The surface this nanobody covers is a helical face of CsoR, a bacterial copper-sensing transcriptional repressor. It is rich in arginine and lysine, with a flatter stretch where two glycines lie near a histidine and a methionine. All structures and binding outcomes here come from computation, not measurement.

Target: MAEHHRRVANRLKTARGHLDGIIRMVEREAYCPDVMKQLSAVQGTLERTSREVLRHHLETCVAKAMREGRTEEIVDELMETLKYDKVVFRPPPTTDDAADGDE

Starting nanobody: QVQLQESGGGLVQAGGSLRLSCAASGNISSILYMGWYRQAPGKERELVASIFKYGNTLYADSVKGRFTISRDNAKNTVYLQMNSLKPEDTAVYYCAAILFDPGADDLFDADAWDYWGQGTQVTVSS

Here is the predicted structure of the unmutated complex.
Amino acid sequence: MAEHHRRVANRLKTARGHLDGIIRMVEREAYCPDVMKQLSAVQGTLERTSREVLRHHLETCVAKAMREGRTEEIVDELMETLKYDKVVFRPPPTTDDAADGDE
Amino acid sequence: QVQLQESGGGLVQAGGSLRLSCAASGNISSILYMGWYRQAPGKERELVASIFKYGNTLYADSVKGRFTISRDNAKNTVYLQMNSLKPEDTAVYYCAAILFDPGADDLFDADAWDYWGQGTQVTVSS
Repeated sequence: MAEHHRRVANRLKTARGHLDGIIRMVEREAYCPDVMKQLSAVQGTLERTSREVLRHHLETCVAKAMREGRTEEIVDELMETLKYDKVVFRPPPTTDDAADGDE
Repeated sequence: QVQLQESGGGLVQAGGSLRLSCAASGNISSILYMGWYRQAPGKERELVASIFKYGNTLYADSVKGRFTISRDNAKNTVYLQMNSLKPEDTAVYYCAAILFDPGADDLFDADAWDYWGQGTQVTVSS
């Protein structure tokens, strides 16, 4: 419990600091492709953080459903939750990694 | 390749100040973050401060307000100004760097850092 929250908070602090740096790049009129690279990096951090939150929810939700015999309810909840996970609804990054397998 | 060389460690009395330096060499254009970690005896390494290539800084709560990280781009050197030192600040201080590819999701995770210096001892006597 506390470890999960600490990991998520640290990733969010990292993303926040990175985004603040991008704001400074824009204020200094940095080269547009450099700004775009940094924005993409922040988006990746947020996507991986969202998956960590989802993973934790699945671990707790599955345990509860198994104790209570509520398979259909857990499936419905998971389908509803997945609409927030951009990996399911977005193409993967374009080229450099065949390790885009399942979660 | 990136090489990192720390300097400026030493013995100082509580309440005193010290400035650490970390000179970077090699493929420095690929560096996205530089930062300082410390490791006290019997403890794990912990982030002290980091600085983004374009200037933004992040500090551990334990040093906020007392330590300042800064960078001299002309010298490719990062500094850690340590003020109001306490015996609890006694540790080996390591300079570290993260390259743009792959970057990092969590600056507080030592495993995210690609290159490390040899470390410099800071001892704060009471």

Numbering is sequential along each chain, and residues belong to the binder unless identified as the target's. Each variant is built on and compared with the reference, meaning the best design so far.

Following p.Tyr33Leu and p.Tyr54Phe, the binder is predicted to hold the target far less tightly. In the reference, Tyr33 in CDR1 grazes target His18, and Tyr54 in CDR2 rests on target Met25. Both swaps remove a hydroxyl, and one also removes a ring. The variant has no reliable pose, so the cause is unclear.

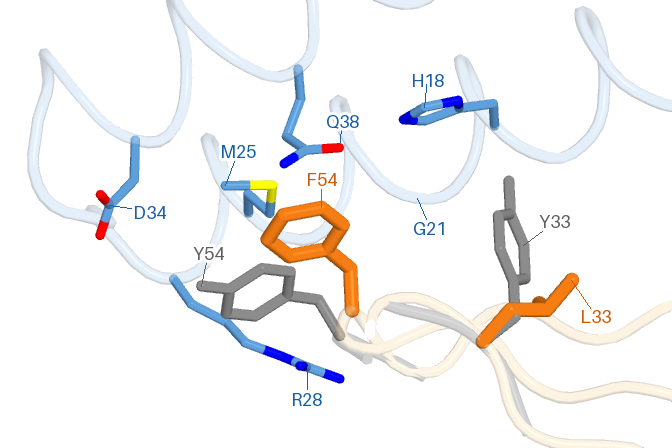
p.Tyr54Phe and p.Tyr33Leu are overlaid on the earlier pose near target His18 and Met25, with old side chains gray, new ones orange and target residues blue. Each close-up shows one of several predicted models, with close polar atoms joined by dashes; the description keeps to bonds found in a majority of the models.

With p.Asn56Tyr, p.Ala104His and p.Phe108Gln, predicted binding is much looser, and no placement is convincing. Asn56 in the reference hydrogen-bonds to the backbone of target Gly17, where a tyrosine may not fit. In CDR3, Ala104 skims target Thr14 and Thr45, while Phe108 lies against target Asn10 and Lys13. Added bulk or the lost ring could each matter.

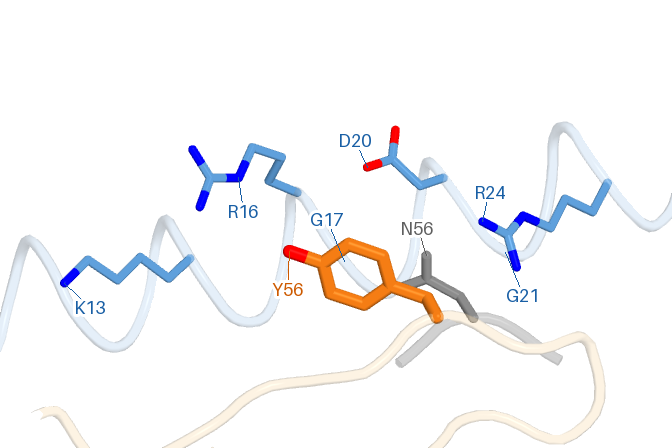
p.Asn56Tyr is shown near target Gly17, Asp20 and Gly21.

The pair p.Gly55Glu and p.Asp105Ser is a predicted setback. Gly55 has no lasting contact, but Asp105 hydrogen-bonds to target Thr45 and forms a salt bridge with target Arg48. Serine is shorter and uncharged, which could explain the loss, although the variant's pose is too uncertain to check.

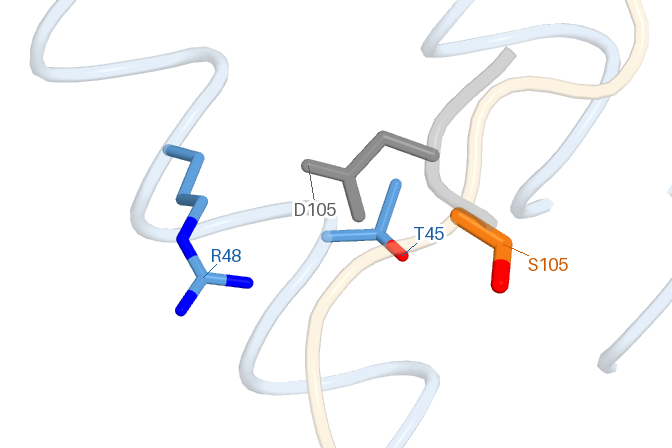
p.Asp105Ser is shown with target Thr45 and Arg48.

If p.Phe100Asp and p.Leu107Asp go in, the reference is expected to remain the far better binder. Phe100 leans on target Lys37, while Leu107 sits against target Thr14 and hydrogen-bonds to it through its own backbone. No dependable pose emerges. Aspartate is costly to shield from water, so it may be a poor substitute at either nonpolar contact.

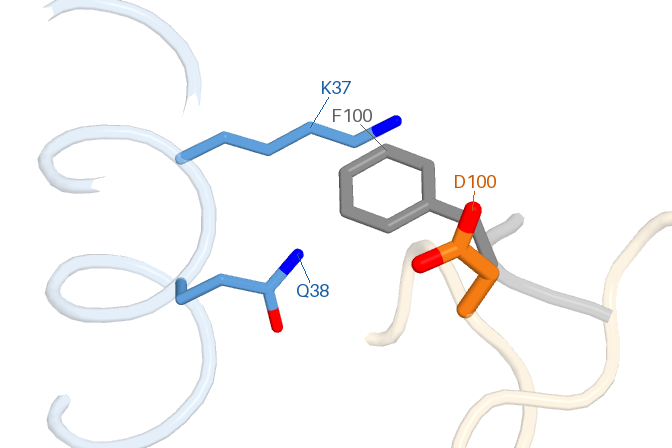
p.Phe100Asp is shown beside target Lys37 and Gln38.

With p.Leu32Val, p.Gly55Arg and p.Asp106Val, the modelled interaction suffers badly and the pose becomes uncertain. Leu32 only brushes target Gln38, whereas Asp106 nestles against target Asn10 and Arg11. Removing an acid and adding an arginine plausibly works against such a basic surface.

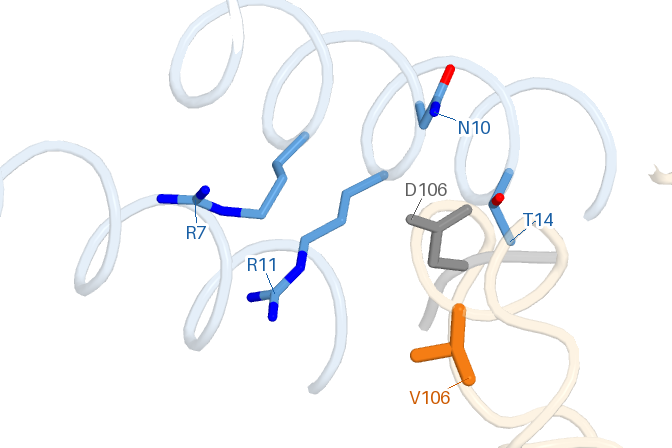
p.Asp106Val is overlaid on the earlier pose near target Asn10 and Arg11.

The variant with p.Asn56Gly and p.Ala104Val is predicted to be a far better binder, and it becomes the reference. Gly56 gives up the hydrogen bond to target Gly17 and lightly touches target Gly17, Asp20, Gly21 and Arg24. Val104 skims the same threonines as alanine did. Elsewhere, Leu58 now meets target Lys13, and framework Lys64 comes near the like-charged target Arg16. Glycine may let CDR2 settle against the helix, though neither swap is tested alone.

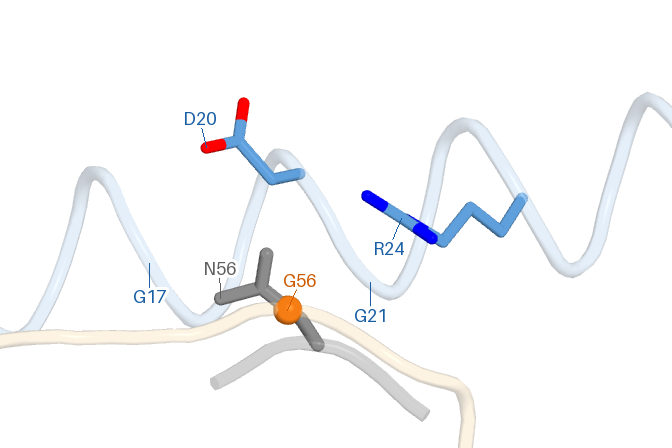
p.Asn56Gly is shown facing target Gly17, Asp20, Gly21 and Arg24.

After p.Tyr54Leu and p.Asp101Ile, the binder is expected to grip much less tightly. In the new reference, Tyr54 covers target Met25 and its backbone hydrogen-bonds to target Arg28, while Asp101 grazes target His18, Gln38 and Ala41. The variant finds no trustworthy pose. Leucine may not replace the broad ring, or the lost acid may matter.

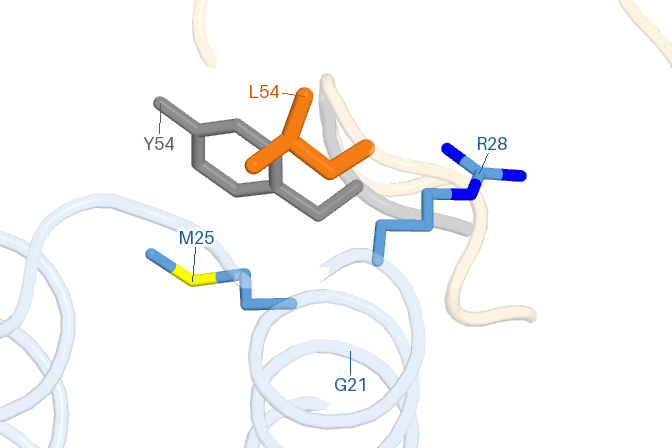
p.Tyr54Leu is shown near target Gly21, Met25 and Arg28.

For p.Tyr54Lys with p.Gly56Arg, binding is likely far looser, again without a credible pose. Two long, positive side chains replace the ring on target Met25 and the glycine beside target Gly17. Crowding and repulsion from target Arg24 are both reasonable suspects.

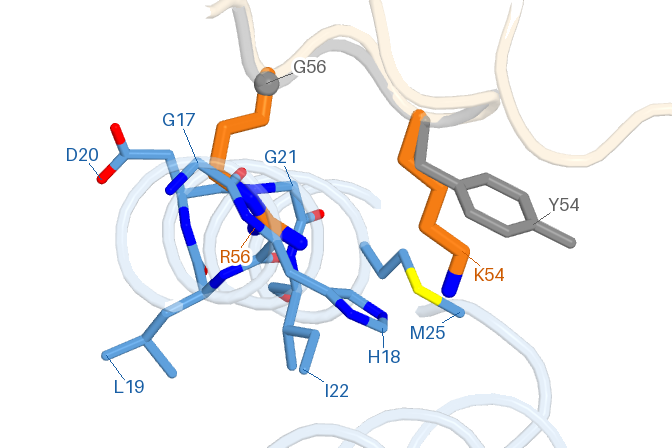
p.Tyr54Lys and p.Gly56Arg are overlaid on the earlier pose near target Gly17, Gly21 and Met25.

Together, p.Leu58Asn, p.Phe100Asp and p.Gly103Asn amount to a predicted improvement, and all three carry into the next reference. Asn58 trades leucine's packing on target Lys13 for a hydrogen bond to that residue's backbone. Phe100 has no stable contact by this stage, whereas Asp100 forms a salt bridge with target Lys37. Asn103, like the glycine, just brushes target Arg48, and Tyr54 gains contact with target Gly21.

The new polar pairings probably help, though their shares cannot be separated. Since Asp100 is accommodated here, its earlier poor showing may reflect p.Leu107Asp or the different background.

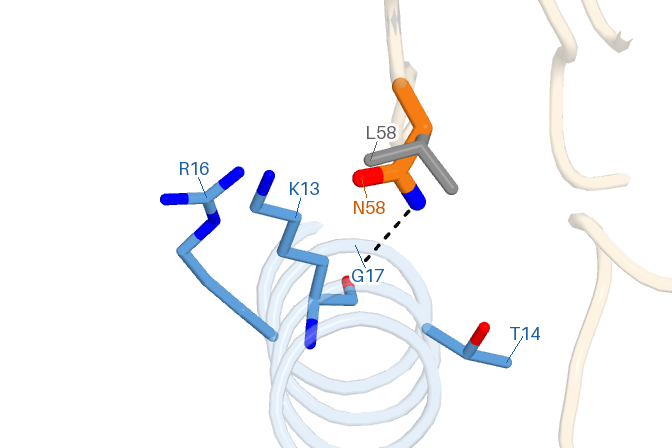
p.Leu58Asn is shown alongside target Lys13, Thr14 and Gly17.

If p.Tyr33Gln, p.Tyr54Leu and p.Asp106Gln are made, the reference is predicted to stay well ahead. Tyr33 now hydrogen-bonds to target His18, Tyr54 spans target Gly21 and Met25, and Asp106 touches target Arg11. The variant cannot be placed reliably, perhaps because three contacts are disturbed at once.

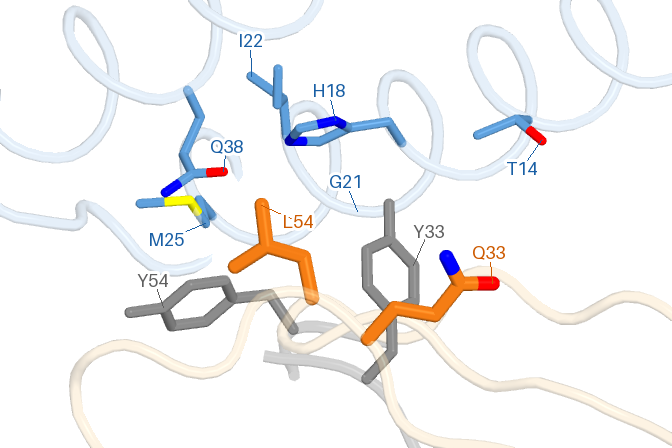
p.Tyr54Leu and p.Tyr33Gln are shown near target His18, Gly21 and Met25.

With p.Asp106Asn and p.Ala112Glu, the modelled interaction is essentially unaffected, and the reference stays. Asn106 keeps the contact with target Arg11 and adds target Asn10, while Asp105 picks up a salt bridge to that arginine. Position 112 makes no steady contact either way. This suggests that a short, polar shape matters more than charge at 106, though the added glutamate might compensate.

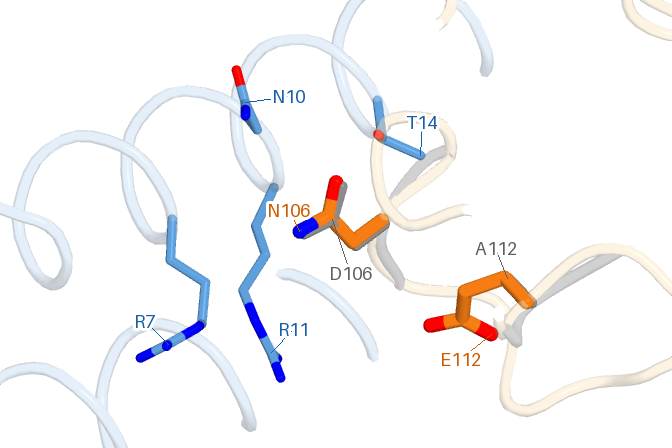
p.Asp106Asn and p.Ala112Glu are shown with target Arg7, Asn10 and Arg11.

The variant with p.Tyr33Glu and p.Asp106Tyr is a much worse binder by prediction, with no settled pose. Glutamate may not reach target His18 as Tyr33 does, and a large ring may crowd the spot where Asp106 meets target Arg11.

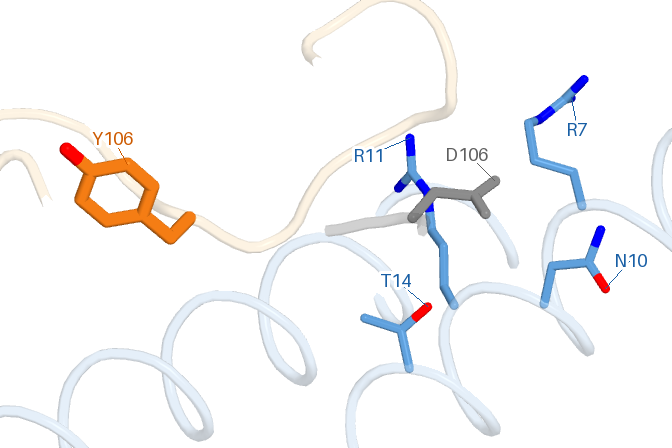
p.Asp106Tyr is overlaid on the earlier pose near target Asn10, Arg11 and Thr14.

Following p.Gly56Ser, p.Asp106Tyr and p.Leu107Tyr, the binder is expected to attach far more weakly. Each swap enlarges a residue lying beside the target helix, at target Gly17, Arg11 and Thr14 respectively. A lack of room is plausible, but without a firm pose I can't say whether serine alone would be too big.

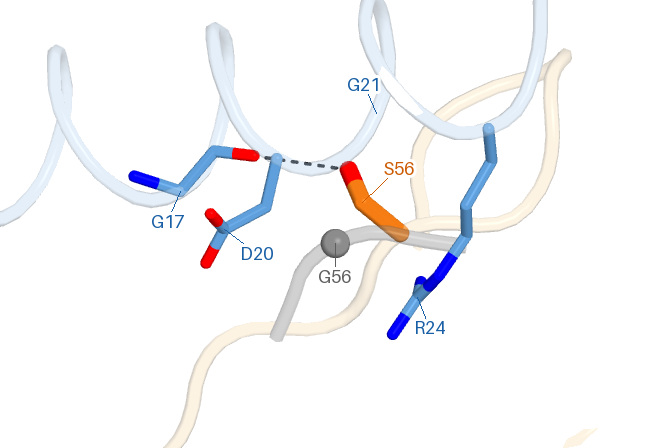
p.Gly56Ser is shown facing target Gly17, Asp20 and Gly21.

For p.Gly55Leu, p.Asp106Leu and p.Leu107Phe, binding is likely much looser, and the placement is unresolved. Gly55 in the reference skims target Arg24, and leucine there could restrict the loop's turn. The other swaps put a greasy group by target Arg11 and a bulkier one on target Thr14, either of which may fit poorly.

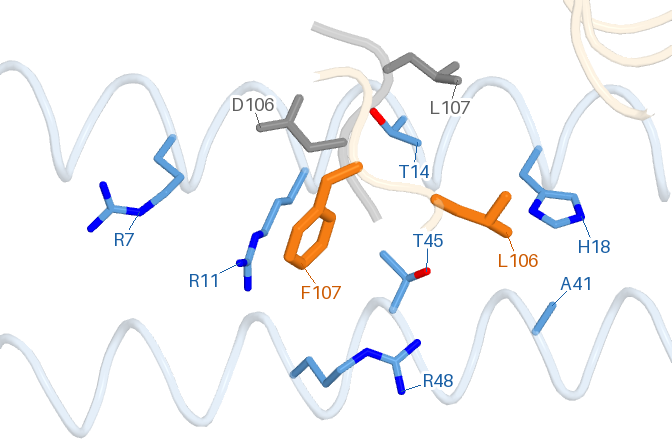
p.Asp106Leu and p.Leu107Phe are overlaid on the earlier pose near target Arg11 and Thr14.

Combining p.Leu32Asn, p.Asn58Leu and p.Phe108Arg gives a large predicted setback. Asn32 loses leucine's faint touch on target Gln38, and Leu58 packs against target Lys13 without the backbone hydrogen bond. Arg108 still meets target Asn10, but brings positive charge close to target Lys13, where the ring used to rest. Asp106 gains contact with target Asn10, while Asp100 loses its bridge to target Lys37. Repulsion and lost polar bonds probably both contribute.

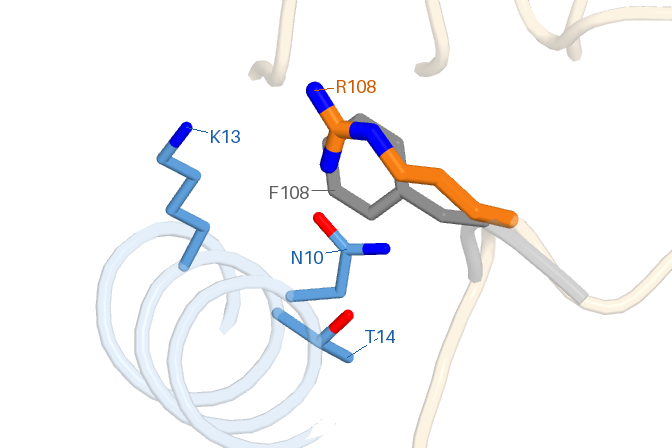
p.Phe108Arg is shown beside target Asn10 and Lys13.

If p.Phe52Leu and p.Asp105Asn go in, the reference is expected to remain the better binder. Phe52 in CDR2 spans target His18, Gly21 and Gln38, while leucine reaches only the histidine. Asn105 still touches target Thr45, but loses both the hydrogen bond there and the salt bridge to target Arg48. New contacts, from Tyr54 to target Gln38 and from the Pro102 backbone to target Arg48, apparently do not make up the difference.

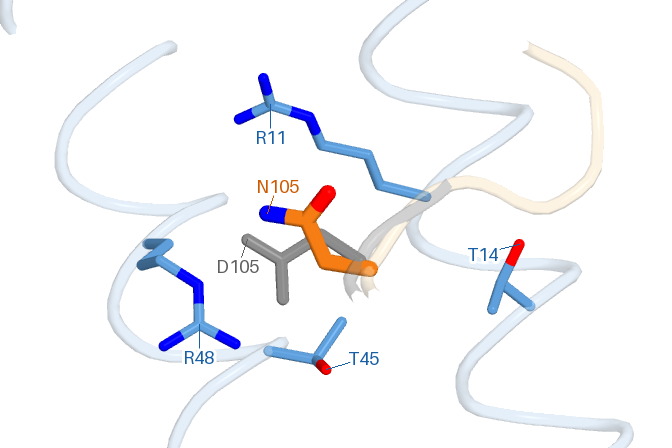
p.Asp105Asn is shown with target Thr45 and Arg48.

With p.Tyr33Asp, p.Phe52His and p.Gly55Arg, the predicted interaction suffers. Asp33 loses tyrosine's hydrogen bond to target His18, and His52 keeps only the contact with that histidine. Arg55 finds no steady partner, and Asn58 loses its bond to the backbone of target Lys13. The smaller side chains at 33 and 52 seem to leave this patch less well covered.

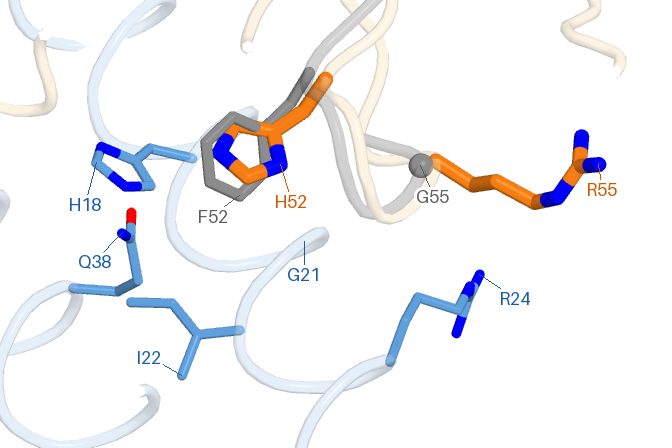
p.Phe52His and p.Gly55Arg are shown near target His18, Gly21 and Arg24.

The best design overall carries p.Asn56Gly, p.Leu58Asn, p.Phe100Asp, p.Gly103Asn and p.Ala104Val. It is predicted to bind far better than the starting nanobody, with moderate confidence in the modelled interface.

Final nanobody: QVQLQESGGGLVQAGGSLRLSCAASGNISSILYMGWYRQAPGKERELVASIFKYGGTNYADSVKGRFTISRDNAKNTVYLQMNSLKPEDTAVYYCAAILDDPNVDDLFDADAWDYWGQGTQVTVSS

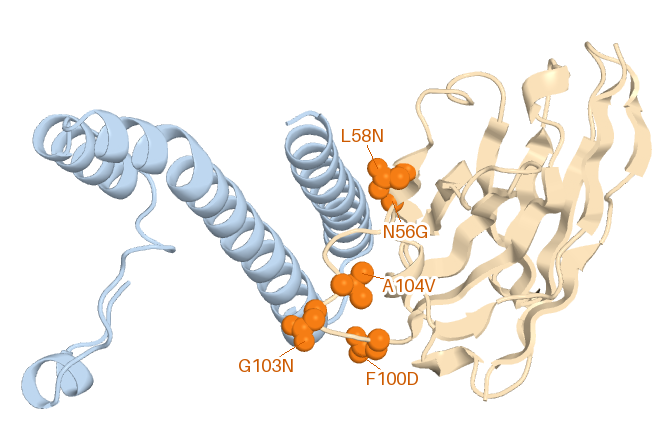
The final complex has the target in pale blue, the binder in pale orange and the side chains that differ from the start as orange spheres.

For this target, the predictions favor aromatic residues over the flat patch: Tyr33 bonding to target His18, Phe52 spanning target His18, Gly21 and Gln38, and Tyr54 covering target Gly21 and Met25. Nearby, they favor glycine at 55 and 56, and Asn58 reaching the backbone of target Lys13.

The basic residues are best met with acids: Asp100 for target Lys37, Asp105 for target Arg48 and Thr45, and framework Asp61 for target Lys13. Position 106 appears to suit a short polar residue, Asp or Asn, followed by Leu107 on target Thr14 and Phe108 against target Asn10 and Lys13.

The predictions argue against added positive charge, extra bulk at 55, 56, 106 or 107, and replacing the contacting aromatic residues. Because every variant combines swaps, these are inferred preferences, and none is established for a single position alone.